# Nanobody design against a GntR-type HTH protein from Thermoanaerobaculum

The target is an HTH GntR-type domain-containing protein from Thermoanaerobaculum.

Target sequence: MNLNLDPTDPTPLWSQLAQRLRELVATGRLAPGDPVPSVRVLARQLTLNPATVSKALQALVAEGVFTVRRGEGTFVAPDPPRMSDQQRRQALAKAAFGYAVQARTLRASLGEAQDALAQQWAQLDQNRGEP

Starting nanobody, numbered sequentially along the chain: QVQLQESGGGLVQAGGSLRLSCAVSGITFYENIMYWYRQAPGKQRELVAIIKVFGFTNYADSAKGRFTISRDNTKNTVYLQMDNLKPEDTAVYYCNAESVDGQYWGQGTQVTVSS

Co-folded model of the target and the binder:
Amino acid sequence: MNLNLDPTDPTPLWSQLAQRLRELVATGRLAPGDPVPSVRVLARQLTLNPATVSKALQALVAEGVFTVRRGEGTFVAPDPPRMSDQQRRQALAKAAFGYAVQARTLRASLGEAQDALAQQWAQLDQNRGEP
Amino acid sequence: QVQLQESGGGLVQAGGSLRLSCAVSGITFYENIMYWYRQAPGKQRELVAIIKVFGFTNYADSAKGRFTISRDNTKNTVYLQMDNLKPEDTAVYYCNAESVDGQYWGQGTQVTVSS
């Protein structure tokens, strides 16, 4: 599980962080109601400027992905917003293109690429570990 | 009062697997960094694996590809899955919790890998 922020990317670090946290919520790695560590803790552990972390968290609260409970901190919202069908299809297409390019670079056949994807999909279900 | 209790150690044949657990109480678990260290007889304690917030991990070179650190915030427990064990992995394994208030150590659990 890697944060994978890229300082050479023209996208600001706070926006990259916000996107990674959205992905954690979308994949279930952060569940509704889960506590989110403080800005100070996140900045220290992720080696990021506190302003960068604060801006990312504020953006996610404004989007309804996170919610603030007064006196208790920040939490994953109980019903985070869903992408439109068009946005969802576009995001899937973008991810699939990147995977296809990598698979072709490795000289994988379509069947090999599909099998590898199916295996990783099945592992995500097994690795959720929901109590 | 902070307590760390390792378990899951034992004797295993080379090539086998073990899963270590470390149960943690007395701190805010989801915010802390968890470490596994090990110490073989006559050697210095060495880092094995780290797990941070959101499940971000780092591994010592000797552990990469064979060991997996994980955490369960609902059980306040960190795990070390050790696969393809070698005799040189024989050591006492310690968990360590780092919080804003300091670092805390468990008592250790013995892992012995026979050839």

All structures and outcomes here are predictions from a model, and none has been checked by experiment.

## Trial 1: G55E/V100T

With G55E/V100T, predicted affinity increases. In the binder's CDR2, G55 only grazes target M1, whereas E55 forms a salt bridge with target R29 and a backbone hydrogen bond to target R20. Binder F56 also moves off target M1 and onto N4 and L5. Position 100, in CDR3, has no steady contact as either valine or threonine. The new charge pair is a plausible source of the gain, though the replacements are not tested separately. Both enter the working design.

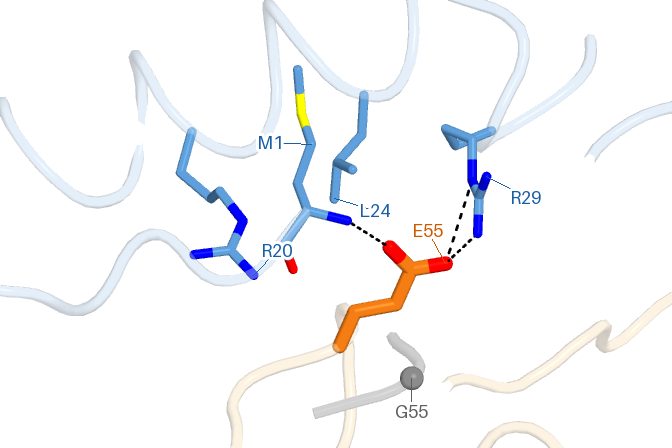
G55E near target M1, R20, L24 and R29, with the old side chain in gray, the new one in orange and target residues in blue. The close-ups each come from a single predicted structure, whose polar contacts are dashed; the text goes by what most predictions agree on, which may be fewer bonds.

## Trial 2: E55D/F56R

E55D/F56R makes the nanobody far less likely to bind, by the model. No reliable pose emerges, so only the old contacts offer clues. Aspartate is shorter than E55 and may struggle to reach target R29. Arginine at 56 brings a positive charge to where phenylalanine lies against target N4, L5, L17, R20 and L46, a leucine-rich surface with a positive charge of its own. Either could be responsible, and neither is kept.

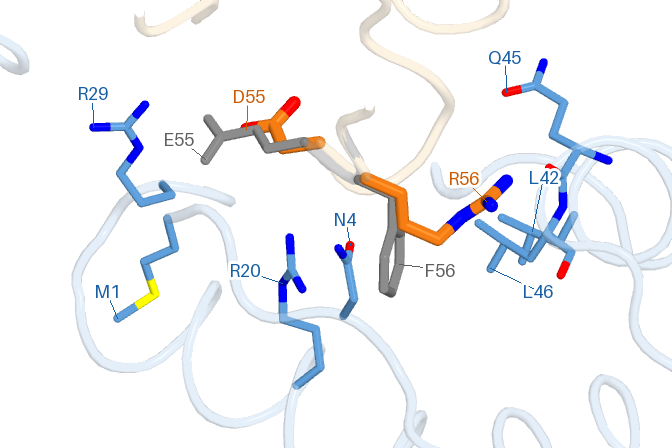
E55D/F56R laid onto the earlier design's pose, with target M1, N4, R20, R29, L42, Q45 and L46.

## Trial 3: N32A

The N32A variant is a better predicted binder. This CDR1 position only brushes target Q45 before and after, so the contacts do not explain the gain. A small side chain may help the loop settle between binder E31 and I33, which both engage Q45, but that is conjecture. A32 joins the working design.

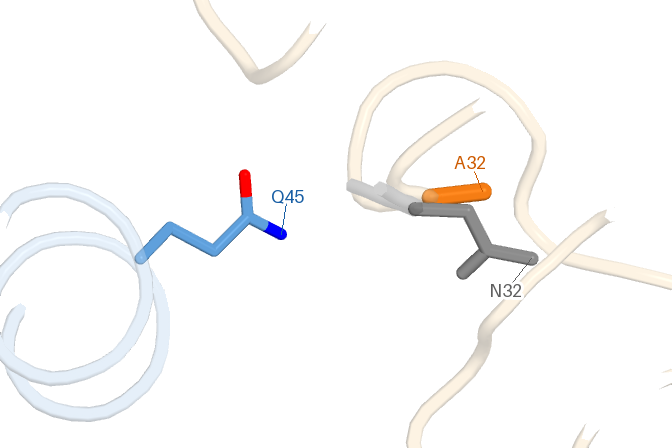
N32A beside target Q45.

## Trial 4: I33L/F56Y

Predicted affinity decreases with I33L/F56Y. In CDR1, I33 rests against target Q45, while leucine, which branches farther from the backbone, hardly reaches it. Y56 keeps target L46 but trades N4, L5 and R20 for M1, N2 and L3. Binder F54 also loses a backbone hydrogen bond to target R20. Looser packing at 33 or the shifted ring at 56 could account for the decline. The working design is unchanged.

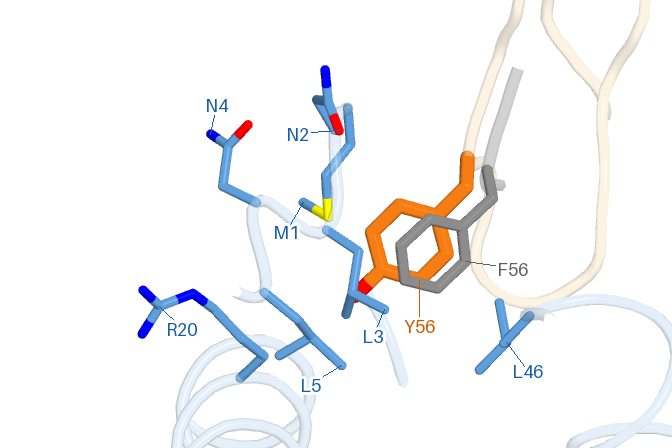
F56Y among target M1, N2, L3, N4, L5, R20 and L46.

## Trial 5: V53L/F56H

V53L/F56H gives a much poorer predicted binder, and the model cannot place it with confidence. In the working design, CDR2 residue V53 nestles against target P37, L42, Q45 and L46, and its backbone hydrogen-bonds to Q45. Leucine is also nonpolar, but its greater length may fit this spot badly. Histidine, meanwhile, offers a more polar ring to the target leucines that F56 covers. The effects cannot be separated, and the pair is dropped.

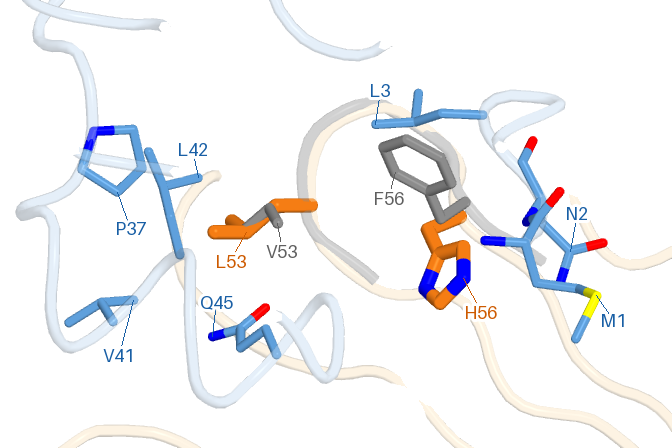
V53L/F56H with target M1, N2, L3, P37, V41, L42 and Q45.

## Trial 6: E31R/K52E

After E31R/K52E, predicted affinity falls sharply. Both replacements reverse a charge, and the variant has no dependable pose. Binder E31, in CDR1, lies against target P37 and V41 and hydrogen-bonds to the backbone of S38, while its own backbone bonds to target Q45. Binder K52, in CDR2, rests on Q45 and bonds to its backbone.

Lysine can donate a hydrogen bond to a backbone carbonyl, which charged glutamate cannot. Arginine, in turn, is a poor substitute for an acceptor such as E31. The pair probably disrupts these polar contacts, so the working design keeps E31 and K52.

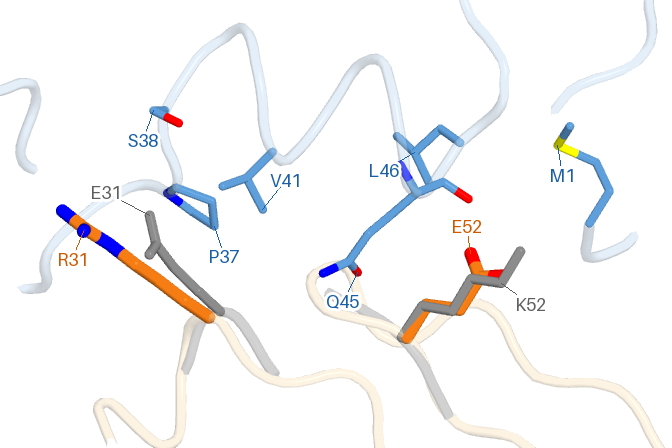
E31R/K52E laid onto the earlier design's pose, with target M1, P37, S38, V41, Q45 and L46.

## Trial 7: Y30H/T57V

By the model, the Y30H/T57V variant is less likely to bind. Y30, in CDR1, spans the target's loop prolines P35 and P37, but the smaller histidine reaches only P35. In CDR2, V57 sits more firmly against target N2 than threonine does, while binder K52 stops packing against target Q45. Aromatic rings stack well on proline, so the reduced coverage at 30 may contribute to the loss. Neither replacement is carried forward.

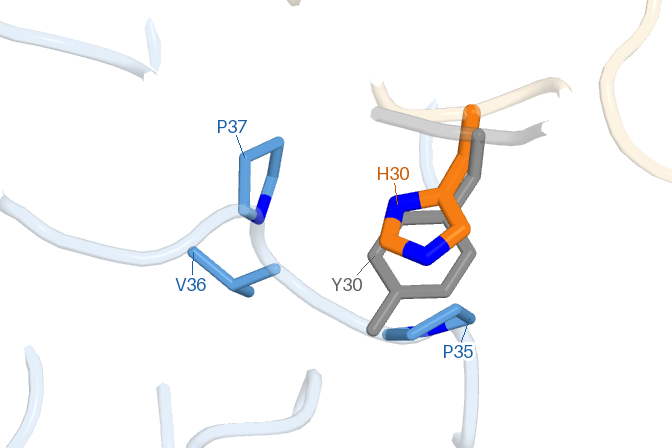
Y30H next to target P35, V36 and P37.

## Trial 8: F56E/T57I

F56E/T57I leaves predicted affinity about the same. The pose shifts, and E56 gives up phenylalanine's contacts with target N4, L5 and R20. It still touches L46, and now lies against L3 and hydrogen-bonds to its backbone. I57 settles on target M1 and makes a backbone hydrogen bond to N2, while binder F54 loses its bond to target R20.

New contacts with the target's N-terminus appear to offset the lost ones, which suggests that position 56 need not be aromatic. With no net gain, the working design stays as it is.

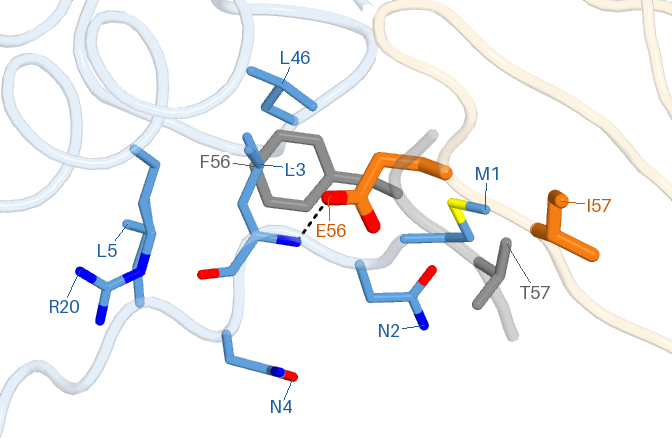
F56E/T57I with target M1, N2, L3, N4, L5, R20 and L46.

## Trial 9: V53Q/E98D

The nanobody becomes a far poorer predicted binder with V53Q/E98D. The model finds no convincing pose. Glutamine would put a longer, polar side chain where valine meets target P37, L42 and L46. In CDR3, aspartate would shorten the side chain with which E98 forms a salt bridge to target R44. Either change could do harm, and both are set aside.

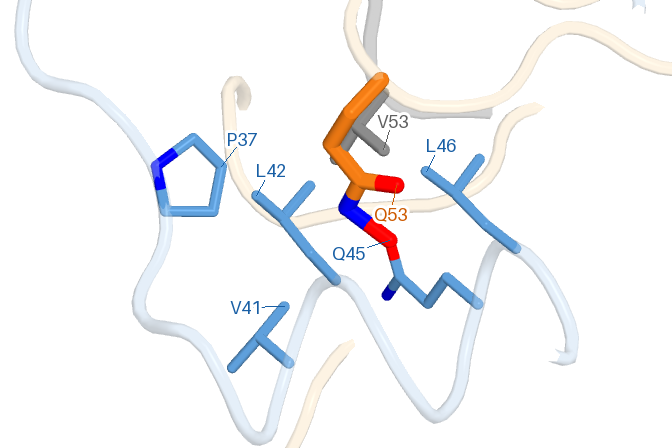
V53Q with target P37, V41, L42, Q45 and L46.

## Trial 10: V53W

V53W alone lowers predicted affinity. Tryptophan keeps the backbone hydrogen bond to target Q45 and the contacts with P37 and L42. It leaves L46 and extends to L21, L30 and V36. As the pose shifts, binder F54 loses target L21, P37 and its hydrogen bond to R20, and picks up M1 and R29.

The large ring seems to take over part of its neighbour's hydrophobic site, so extra reach at 53 comes at the expense of F54. The working design retains valine.

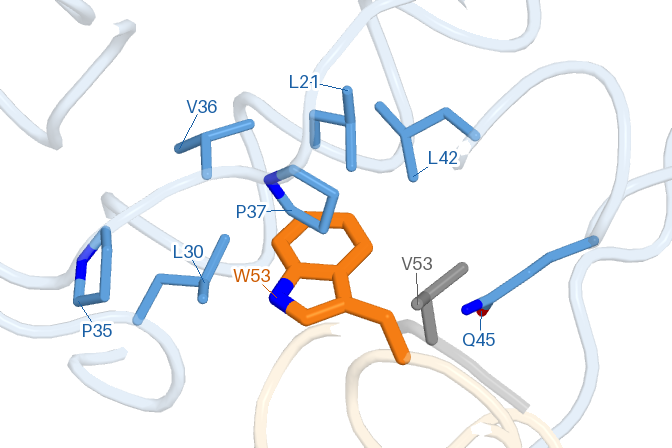
V53W against target L21, L30, P35, V36, P37, L42 and Q45.

## Trial 11: E55G/F56I

With E55G/F56I, the nanobody is more likely to bind, by the model. Restoring glycine removes the salt bridge to target R29 and leaves only a light touch on M1. I56 rests on target L3 in place of N4, L5, R20 and L46. In the shifted pose, binder T57 gains two kinds of hydrogen bond to target M1, one between the backbones and one from its side chain to the M1 backbone. Binder K52 no longer packs against target Q45, and binder F54 loses its bond to target R20.

A flexible glycine and a smaller nonpolar side chain may together let CDR2 line up with the target's N-terminus. The R29 salt bridge from trial 1 is evidently dispensable in this arrangement. Both replacements enter the working design.

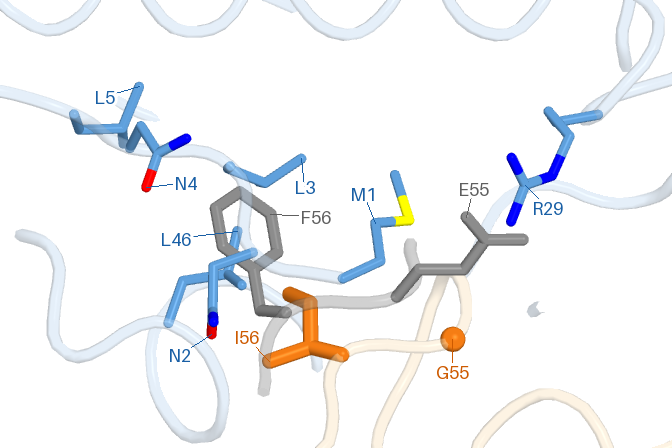
E55G/F56I with target M1, N2, L3, N4, L5, R29 and L46.

## Trial 12: Y30R/F54I

Y30R/F54I causes a large decrease in predicted affinity. R30 keeps target P35 but misses P37. I54 still meets target L21, L24, P37 and L42, but falls short of L30, which phenylalanine reaches. The pose shifts, and binder E31 loses target P37, V41 and its hydrogen bond to S38.

New contacts from binder V53 to target V41 and from binder I56 to target L46 do not compensate. The two aromatic rings may help hold CDR1 and CDR2 in register, though their separate roles are unresolved. Both stay in the working design.

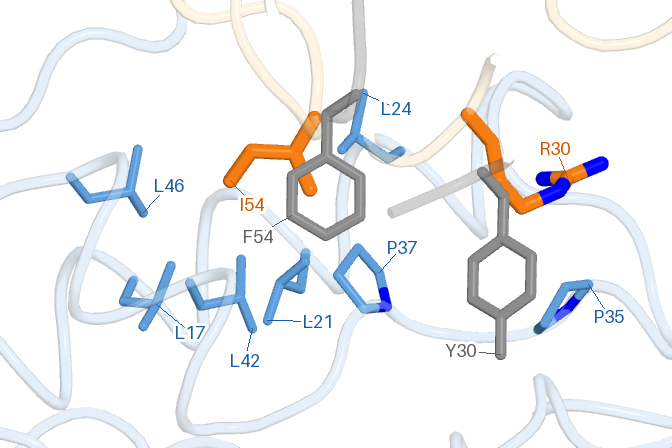
Y30R/F54I with target L17, L21, L24, P35, P37, L42 and L46.

## Trial 13: Y30Q/G55A

The model rates the Y30Q/G55A variant much less likely to bind. Glutamine at 30 has no steady contact, leaving both target prolines without the ring that covered them. A55 grazes target M1 just as glycine does, and binder K52 regains its packing against target Q45. The lost proline contacts are the most visible explanation, although alanine could also restrict the CDR2 backbone. The pair is not adopted.

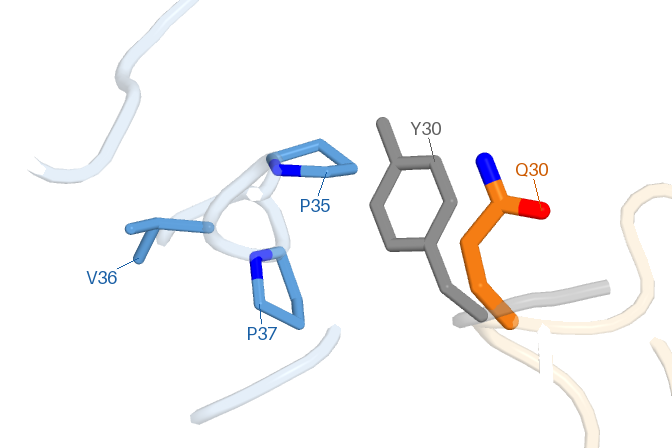
Y30Q near target P35, V36 and P37.

## Trial 14: G55I/T100W

Predicted affinity drops steeply with G55I/T100W. I55 lies against target R29, but binder T57 loses its hydrogen bonds to target M1. In CDR3, T100 lightly touches target R40 and V41, whereas the much larger tryptophan finds no lasting contact. A β-branched residue at 55 may bend CDR2 away from the target's N-terminus, though W100 could share the blame. The working design keeps G55 and T100.

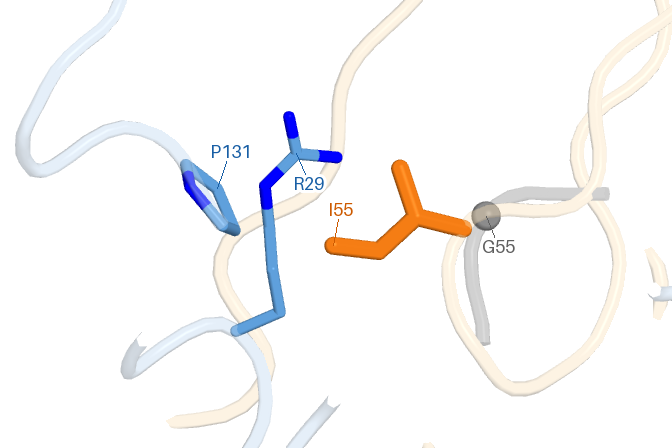
G55I with target R29 and P131.

## Trial 15: A32L/K52T

A32L/K52T yields a much poorer predicted binder. There is no trustworthy pose to inspect. Threonine is probably too short to reproduce the hydrogen bond from binder K52 to the backbone of target Q45. Leucine adds bulk at 32, where alanine is predicted to do better than asparagine. Both explanations remain open, and neither replacement is kept.

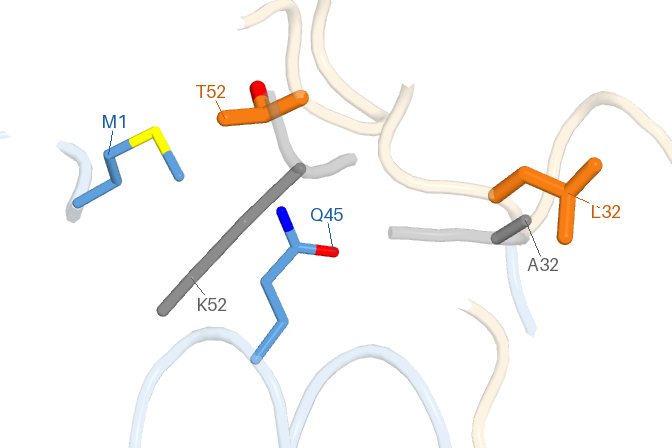
A32L/K52T near target M1 and Q45.

## Trial 16: Y30F

With Y30F, predicted affinity is essentially unchanged. Phenylalanine covers target P35 and P37 as tyrosine does, suggesting that the ring matters and the hydroxyl adds little. The salt bridge from binder E98 to target R44 disappears without an evident net cost. Y30 remains in the working design.

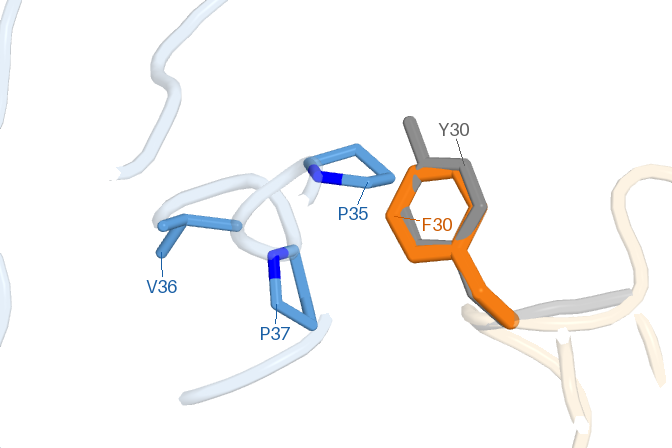
Y30F against target P35, V36 and P37.

## Trial 17: V53T

V53T makes the nanobody a poorer predicted binder. Threonine preserves valine's contacts with target P37, L42 and Q45, including the backbone hydrogen bond, so the contacts alone do not explain the decline. The side chains are similar in shape, and the likely cost is burying a hydroxyl against a mostly nonpolar surface. V53 is retained.

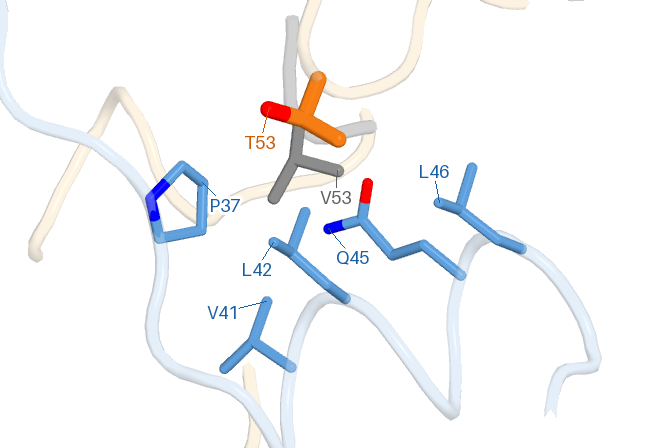
V53T with target P37, V41, L42, Q45 and L46.

## The final design

The best design is the one from trial 11. It carries N32A/F56I/V100T relative to the start, with position 55 back at glycine. It is a far better predicted binder than the starting nanobody, and the model is confident in its interface.

Final sequence: QVQLQESGGGLVQAGGSLRLSCAVSGITFYEAIMYWYRQAPGKQRELVAIIKVFGITNYADSAKGRFTISRDNTKNTVYLQMDNLKPEDTAVYYCNAESTDGQYWGQGTQVTVSS

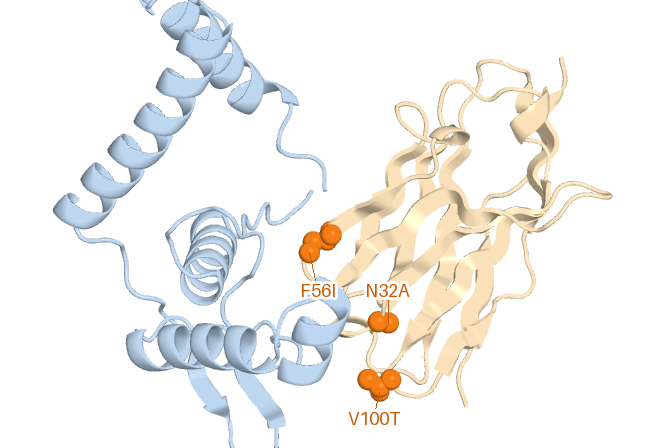
The whole final complex, with the target in pale blue, the binder in pale orange and side chains that differ from the start as orange spheres.

## What this target wants from a binder

The predictions favor a nonpolar CDR2 tip on the patch formed by the target's helical L21, L24 and L42 and its loop residues L30 and P37. Binder F54 spans this patch, though its only replacement comes paired with another. Beside it, position 53 does best as compact, nonpolar valine. Tryptophan and threonine each lower predicted affinity, and pairs containing leucine or glutamine there fare much worse.

In CDR1, the model favors tyrosine or phenylalanine at 30 over target P35 and P37, and a small alanine at 32. Binder E31, I33, K52 and V53 surround target Q45, with E31 also bonding to the backbone of target S38. The hydrogen bonds of E31 and K52 are worth preserving, and reversing both charges is strongly disfavored.

At the target's N-terminus, the preferred combination is binder G55, I56 against target L3, and T57 bonded to the backbone of target M1. Glutamate at 55 also serves alongside F56, but pairs that put alanine or isoleucine at 55 in the I56 design fare badly. CDR3 makes little contact, and its salt bridge from E98 to target R44 may be optional.

The changes to avoid are bulk or polarity at 53, loss of the six-membered ring at 30, and replacements that gain a contact while pushing F54 or T57 off their partners on the target.